Reshaping a nanobody against a histidine phosphatase family protein

The surface this nanobody covers on its target, a histidine phosphatase family protein, is made of helices and nearby loops, with charged side chains set among hydrophobic ones. All structures and binding effects described here are predicted by computation, and none has been measured.

The target sequence: MPSASTRVFMVRHGATVLGAEDRFAGATDVPLSEDGRAQARRLAIRLQKEQLVGVYASPLGRAVETARILSEPHGLTLQTRDGLREISHGRWEQLTRREVEERFPAEAAEWEKDPYTFAPSGGESGLTVTARALPVLIDLVRAHVAETILVVSHKATIRLLLSSLLGFDARRYRDNLDLKPASLSVVDFKNPGAARLTLFNDTSHYDQIPNIPQSQLSKTWNSETEGDKESNH

The starting nanobody: QVQLVESGGGLVQPGGSLRLSCAASGFDFDEALMNWYRQVPGQGLEWVTSIFGTGSALYADSVKGRFTVSRDNPKSTVSLQMNSLKPEDTGVYYCMAEQALVGATEHWGQGTQVTVSS

Predicted starting complex, target first:
């Protein structure tokens, strides 16, 4: 192994209680569900033989609990970094997407166009999140030359970090990247400016191998029915 | 082919102790995460504790300081020492083994009854 490479295991926290999954959670401190804790335990088994030297997490409780579970087989004490917290959605917090579209249609439209520069009232843009999260990650990379660390954060923050590191269009971070609860992504750094994504959004520690589906939903409506796009009225 | 057999349950007064055992066979025990769950009357299945192959362990808040999980890898056994038992600890205790690689796999024992009653 090149001795200068830093390996970062990037983990999204485990699943949270169901209502929160359907609502904008952001800065709201929603706890892990039991399923989320089980996901984290399975990831802990997966990583138990890795030579981790540090575990870093967002200070939000769901990330801290995930990191605590992941750190246990390694005998490490997790450390928090405020910059790794989730994007704040401001006044949208705890609302569903439909409720936001009904109550704040102009904000919802701006967010759909450009979530990187737009922030709902009291919230953060993707740019703001990147500005606080990326320096934290880069400082950790500099502190851990030729070492392996674990970073536990959130869906938007990780997607924004990856977009910046890999040169994706940050305005489309929500469109380009998905990220499942307790998923594992791996980024190797030759130096702080040279990142390589070697694994993305992997959940094989808790998912069954996907049945390669003949998807009935994708076959039935959006291909053959839309071939007849005339509205019947 | 995979078998998990729990033993050591019984009736005990509040404040008493029990030691549960789980004998395992048919899989790579040393690499597996071994778990104890309990089914409490009127409630669903509740996670109690987990122990990694290395012996490092996690506990539910409700049992921390009272329960101690251990494993003997050469004998493929897991033990749960339960001290300072309370009536709310009453339930059926299940041993469960899980391996994290490809296709999340859970193997469950038959359960052993623990009753804490005066």
């Amino acid at each position: 192994m090149p001795s200068a490479s830093t390996r970062v295991f990037m983990v999204r926290h485990g699943a949270t209680v169901l209502g929160a999954e359907d609502r904008f959670a952001g800065a709201t401190d929603v706890p892990l569900s039991e399923d989320g804790r089980a996901q984290a335990r399975r990831l802990a088994i997966r990583l138990q033989k890795e030579q981790l030297v540090g575990v870093y997490a967002s200070p939000l409780g769901r990330a801290v609990e995930t990191a605590r579970i992941l750190s246990e087989p390694h005998g490490l004490t997790l450390q928090t970094r405020d910059g790794l917290r989730e994007i704040s959605h401001g006044r949208w917090e705890q609302l569903t997407r439909r409720e936001v579209e009904e109550r704040f249609p102009a904000e919802a439209a701006e967010w759909e166009k450009d979530p990187y520069t737009f922030a709902p009232s009291g919230g953060e843009s993707g740019l703001t999140v990147t500005a606080r999260a990326l320096p934290v990650l880069i400082d950790l990379v500099r502190a851990h030359v030729a070492e392996t660390i674990l970073v536990v954060s959130h869906k938007a923050t990780i997607r924004l970090l990856l977009s910046s590191l890999l040169g994706f269009d940050a305005r489309r971070y929500r469109d380009n990247l998905d990220l499942k609860p307790a998923s594992l992504s791996v980024v190797d750094f030759k130096n702080p400016g040279a990142a390589r994504l070697t694994l993305f959004n992997d959940t094989s520690h808790y998912d069954q191998i996907p049945n390669i589906p003949q998807s009935q939903l994708s076959k039935t409506w959006n291909s053959e029915t839309e071939g007849d796009k005339e509205s019947n009225h | 082919q995979v078998q998990l057999v729990e033993s050591g349950g019984g009736l005990v007064q509040p404040g008493g102790s029990l030691r549960l055992s789980c004998a395992a066979s048919g899989f790579d025990f040393d690499e597996a995460l071994m778990n104890w769950y309990r089914q409490v009357p009127g409630q669903g299945l509740e996670w109690v504790t987990s122990i990694f192959g290395t012996g490092s362990a996690l506990y539910a808040d409700s049992v921390k300081g009272r329960f101690t999980v251990s494993r003997d890898n050469p004998k493929s056994t897991v033990s749960l020492q339960m001290n300072s038992l309370k009536p709310e600890d009453t339930g059926v205790y299940y041993c469960m083994a899980e391996q994290a690689l490809v296709g999340a796999t859970e193997h469950w024992g038959q359960g052993t009854q623990v009753t804490v009653s005066s």

Numbering runs sequentially along each chain, without an antibody scheme. Replacements are always in the binder, and each mutant is built on and compared with the template, the best design so far.

1. What do p.Gly53Lys and p.Glu98Val do? Gly53, in CDR2, grazes target Gln48, while Glu98, in CDR3, forms a salt bridge with target Arg42. The mutant ranks worse. It docks differently, with Lys53 against target Arg91 and Glu93 to Leu95, and Val98 against target Thr28. Losing the salt bridge may help dislodge it.

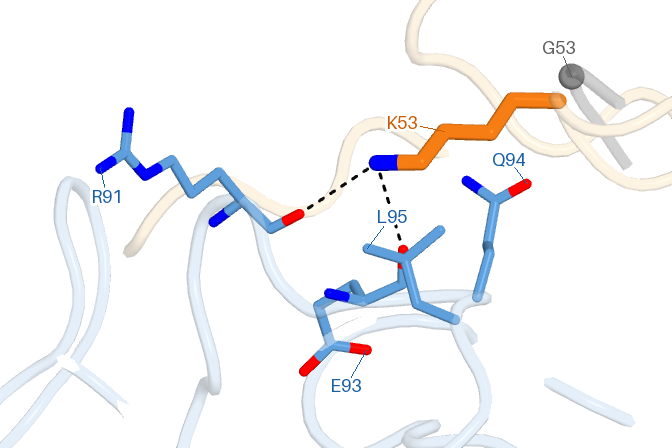
The p.Gly53Lys site near target Arg91, Glu93, Gln94 and Leu95, with the old binder overlaid on the new pose (old side chain gray, new orange, target blue). In every panel, a dashed line is a polar contact in that particular model; the text goes by what most predictions agree on, which may be fewer bonds.

2. How about p.Ala57His, p.Glu98Asp and p.Ala104Asp? Ala57 in CDR2 skims target Glu72, Glu98 pairs with target Arg42, and Ala104 in CDR3 rests on target Tyr206. This is expected to be a weaker binder. Asp98 keeps the salt bridge and His57 remains peripheral, but Asp104 finds no steady partner and binder Phe52 loses target Glu72. Those losses may explain the drop.

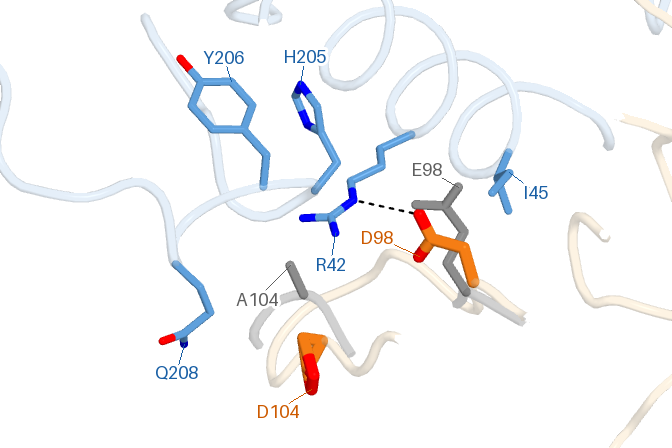
Replacements p.Glu98Asp and p.Ala104Asp with target Arg42, Ile45, His205, Tyr206 and Gln208.

3. What follows from p.Glu98Ser and p.Glu106Asn? Both CDR3 glutamates form salt bridges with target Arg42. The mutant ranks far worse and cannot be placed reliably on the target. Neutral side chains probably leave the arginine without the countercharge that anchors this loop.

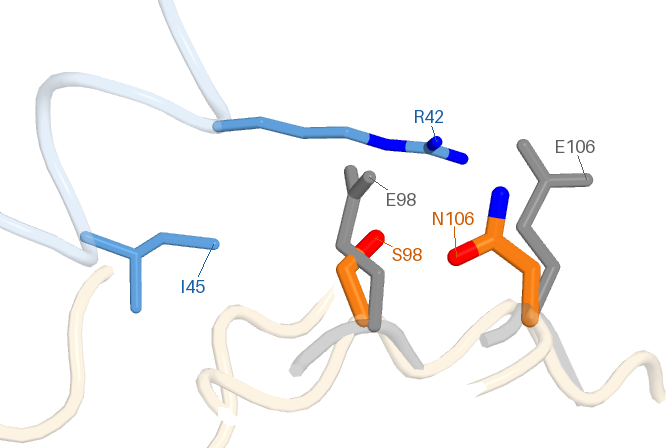
Replacements p.Glu98Ser and p.Glu106Asn overlaid on the earlier pose, near target Arg42 and Ile45.

4. What happens with p.Leu33Glu, p.Ser50Arg and p.Glu106Leu? Leu33 in CDR1 lies against target Arg41 and Ile45, Ser50 in CDR2 brushes that same arginine, and Glu106 pairs with target Arg42. A much weaker binder is expected, with no trustworthy docking. Placing an arginine beside target Arg41 and removing an acid from target Arg42 are both plausible causes.

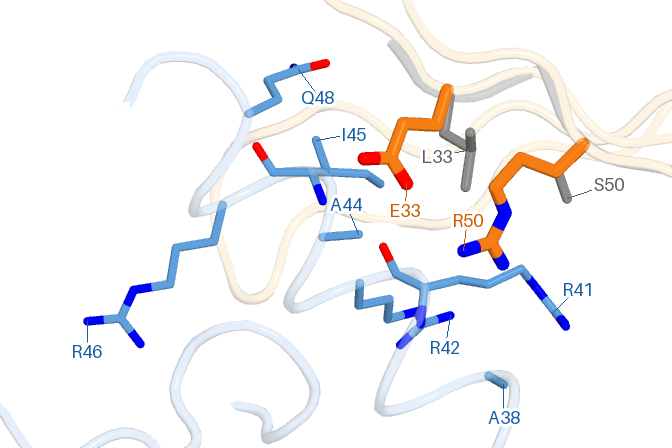
Replacements p.Ser50Arg and p.Leu33Glu overlaid on the earlier pose, near target Arg41, Arg42 and Ile45.

5. Where do p.Ser56Tyr and p.Ala100Lys lead? Ser56 in CDR2 sits against target Glu72, and Ala100 in CDR3 against target Ile45 and Arg46. The result ranks far worse, and its position is uncertain. Either larger side chain could crowd the interface, and the lysine may also repel target Arg46.

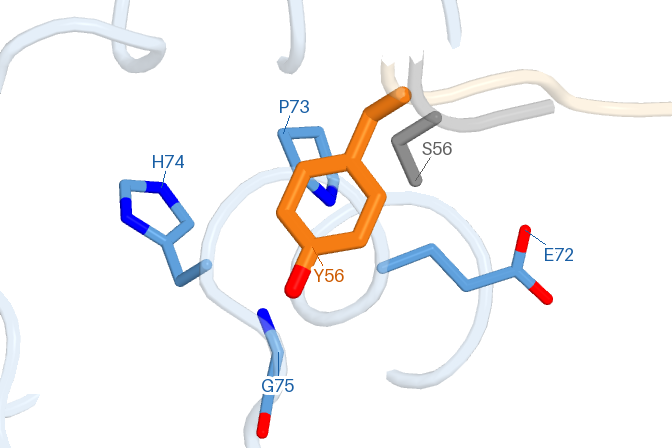
Replacement p.Ser56Tyr with target Glu72, Pro73, His74 and Gly75.

6. What about p.Gly103Arg and p.Ala104Pro in CDR3? Gly103 lightly touches target Ser204 and Gln208, and Ala104 leans on target Tyr206. The mutant ranks better and becomes the template. Arg103 hydrogen-bonds to the backbone of target Ser204 and forms a salt bridge with target Asp207. Pro104 has no steady contact but may stiffen the loop, so either could contribute.

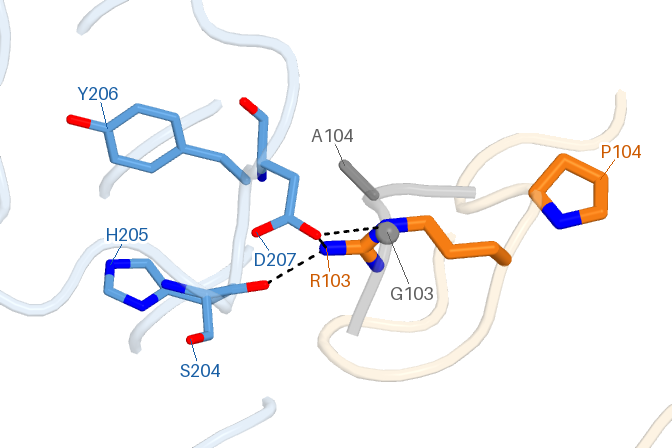
Replacements p.Ala104Pro and p.Gly103Arg near target Ser204 to Asp207, with the old binder overlaid on the new pose.

7. How do p.Ala57Thr and p.Ala100Asp fare? Ala57 just reaches target Glu72, while Ala100 nestles against target Ile45 and Arg46. This mutant is expected to be a far weaker binder. Thr57 stays marginal and binder Glu98 gains contact with target Ile45, but Asp100 hardly meets the alanine's partners. A carboxylate may suit this partly hydrophobic spot poorly, despite the nearby arginine.

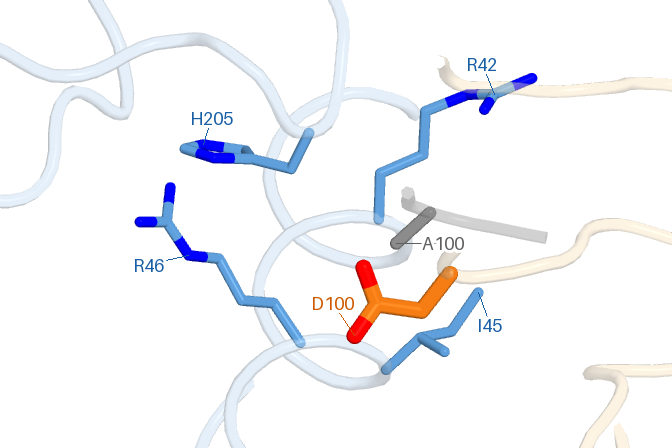
Replacement p.Ala100Asp with target Arg42, Ile45, Arg46 and His205.

8. What comes of p.Phe52Leu and p.Glu98Lys? Phe52 in CDR2 covers target Ala44, Ile45, Glu72 and Pro73, and Glu98 pairs with target Arg42. The design ranks far worse. The nanobody relocates, with Leu52 meeting target Gln94 and Lys98 bridging to target Asp29. Losing the aromatic ring and reversing the charge could each undermine the original site.

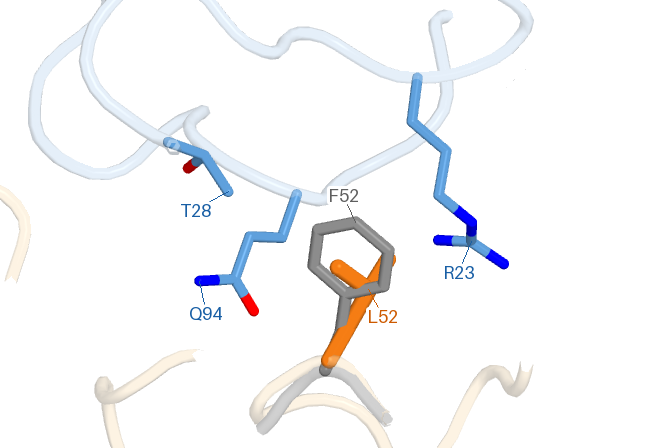
Replacement p.Phe52Leu near target Arg23, Thr28 and Gln94, with the old binder overlaid on the new pose.

9. What is the effect of p.Ser50Thr with p.Gly53Lys? Ser50 makes glancing contact with target Arg41, as Gly53 does with target Gln48. The prediction is a much weaker binder with no dependable placement. Lys53 has now appeared in two mutants that fail to hold the site, perhaps because it brings bulk and positive charge near target Lys49.

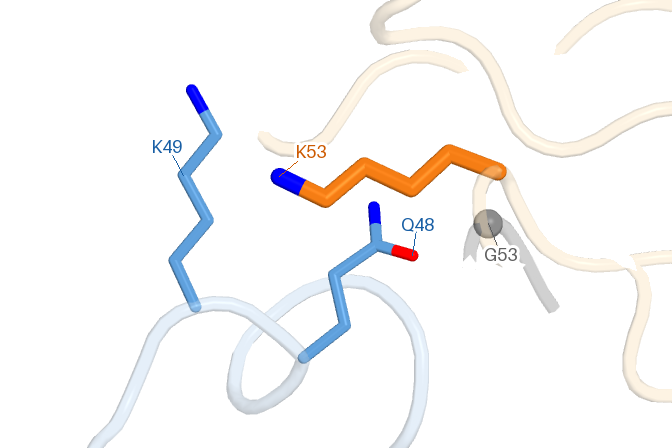
Replacement p.Gly53Lys with target Gln48 and Lys49.

10. And p.Ser50Met with p.Ala57Lys? The old residues only skirt target Arg41 and Glu72, respectively. This pair ranks far worse, and no convincing complex emerges. Long side chains may not fit here, although light original contacts say little about which is responsible.

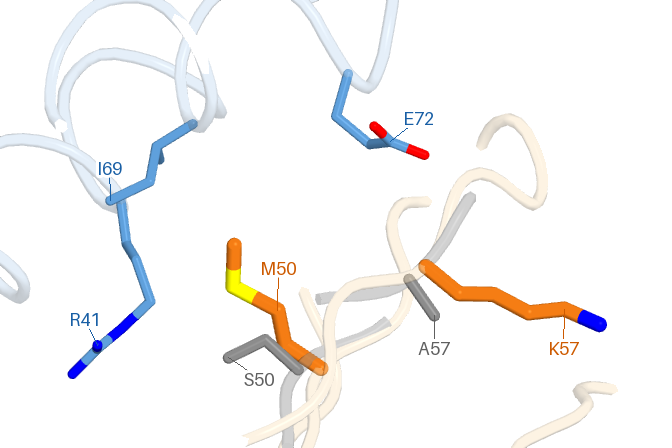
Replacements p.Ser50Met and p.Ala57Lys with target Arg41, Ile69 and Glu72.

11. What do p.Leu33Lys and p.Val102Pro bring? Leu33 touches target Arg41 and Ile45, whereas Val102 in CDR3 has no steady partner. The mutant is expected to be a stronger binder and takes over as template. Lys33 keeps target Ile45, and Pro102 grazes target Ser204. Binder Phe52 and Gly53 engage target Gln48, and binder Thr54 hydrogen-bonds to the backbone of target Pro73. Meanwhile, binder Tyr37 and Trp47 release target Arg41, and binder Ser56 releases target Glu72. This resettling, or a stiffer CDR3, may account for the gain.

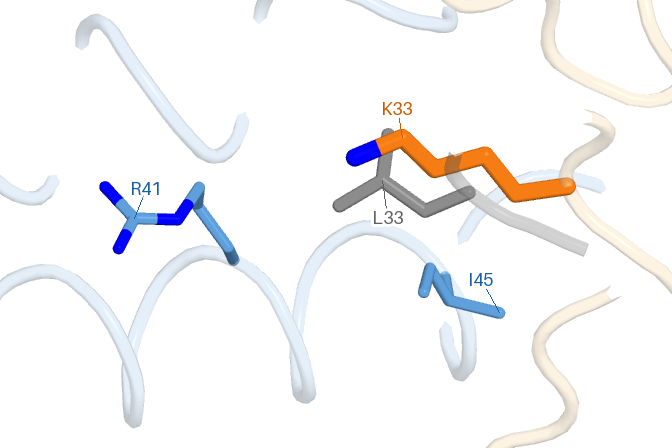
Replacement p.Leu33Lys with target Arg41 and Ile45.

12. What happens with p.Arg103Gly and p.Pro104Gly? In this template Arg103 merely brushes target Ser204, while Pro104 lies against target Arg42, His205 and Tyr206. The mutant ranks worse. Gly103 makes a backbone hydrogen bond with target Ser204, but Gly104 retains only faint contact, and binder Thr54, Ala100 and Leu101 lose packing. Consecutive glycines may leave the loop too flexible.

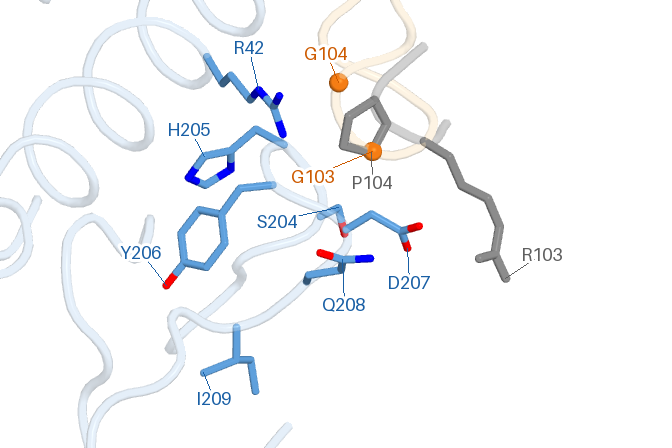
Replacements p.Pro104Gly and p.Arg103Gly with target Arg42 and Ser204 to Ile209.

13. How do p.Asp28Thr, p.Lys33Gly and p.Ser50Thr combine? Asp28 in CDR1 and Ser50 have no steady contacts here, and Lys33 rests on target Ile45. The combination ranks better, making it the new template. Thr28 stays clear of the target, while Gly33 and Thr50 lightly touch target Ile45 and Arg41, respectively. Binder Trp47 and Leu58 regain that arginine and binder Ser56 regains target Glu72, though some packing at target Gln48 and Pro73 goes. Removing the lysine may let this face settle against the arginine. Thr50 is tolerated here, pointing suspicion toward Lys53 in mutant 9.

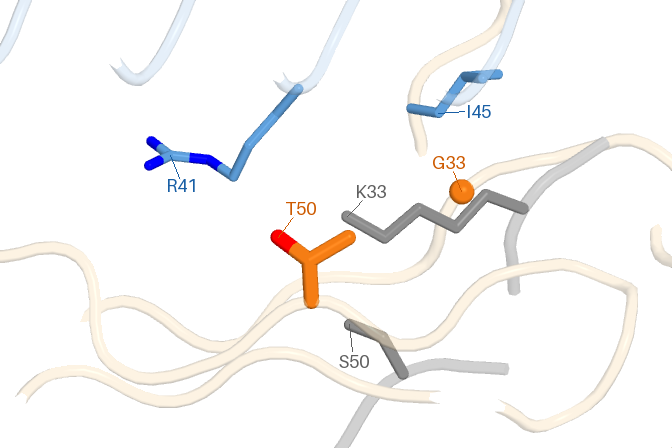
Replacements p.Lys33Gly and p.Ser50Thr with target Arg41 and Ile45.

14. What do p.Gly53Ser and p.Pro104Gly change? Gly53 hydrogen-bonds through its backbone to target Gln48. Pro104 contacts target His205, Tyr206 and Gln208, with a backbone hydrogen bond to the last. The mutant ranks about the same, so the template stays. Ser53 adds a side-chain hydrogen bond to target Gln48, Gly104 bonds backbone to backbone with target Ser204, and binder Thr50 reaches target Ile45. These gains may offset the proline's lost contacts.

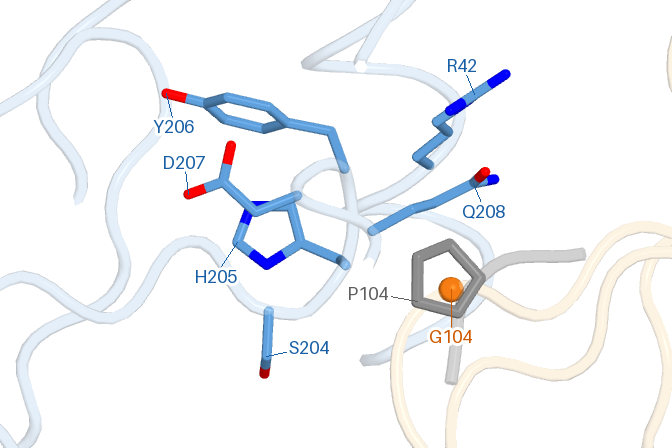
Replacement p.Pro104Gly with target Arg42 and Ser204 to Gln208.

15. What results from p.Thr50Lys and p.Ser56His? Thr50 skims target Arg41, and Ser56 sits against target Glu72, hydrogen-bonding to its backbone. A far weaker binder is expected, and its docking is unresolved. Lysine may repel the arginine, while histidine may be too large for the serine's place.

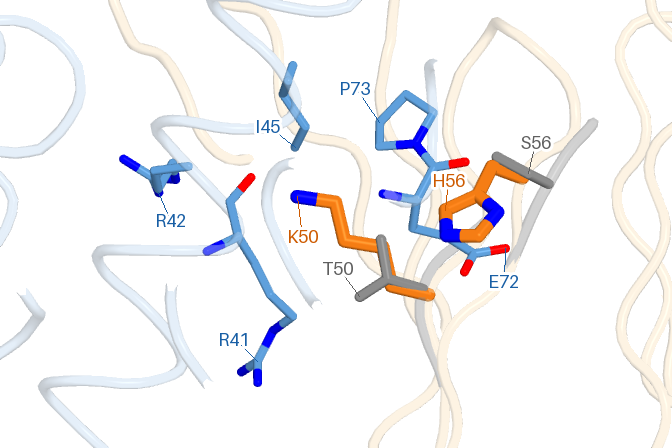
Replacements p.Ser56His and p.Thr50Lys overlaid on the earlier pose, near target Arg41, Arg42, Ile45, Glu72 and Pro73.

Mutant 13 is the best design overall, ranking far better than the start with a confidently predicted interface. It carries p.Asp28Thr, p.Leu33Gly, p.Ser50Thr, p.Val102Pro, p.Gly103Arg and p.Ala104Pro.

Its sequence: QVQLVESGGGLVQPGGSLRLSCAASGFTFDEAGMNWYRQVPGQGLEWVTTIFGTGSALYADSVKGRFTVSRDNPKSTVSLQMNSLKPEDTGVYYCMAEQALPRPTEHWGQGTQVTVSS

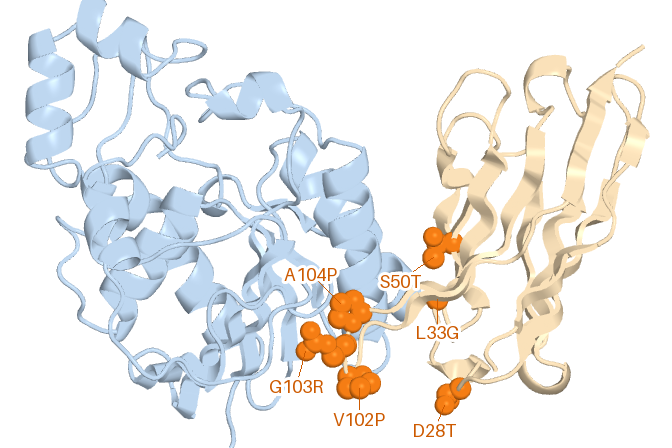
The whole final complex, with the target pale blue, the binder pale orange and side chains that differ from the start as orange spheres.

What does this target want? Replacements came in groups, so individual roles are inferences. The predictions favor acids at binder positions 98 and 106 facing target Arg42, and aromatic Phe52 across target Ala44, Ile45, Glu72 and Pro73. Binder Trp47 and Leu58 supply hydrophobic cover for target Arg41, while the backbones of binder Glu31 and Gly53 hydrogen-bond to target Gln48.

Around these anchors, the predictions favor small residues at binder positions 50, 53, 56 and 100, and accept glycine at 33. A proline-rich CDR3 does well beside target His205 to Gln208, although Pro104 appears replaceable and the Arg103 salt bridge does not persist. They disfavor removing the acids that face target Arg42, long or bulky side chains at those small positions, a charge at binder position 100, and paired glycines at 103 and 104.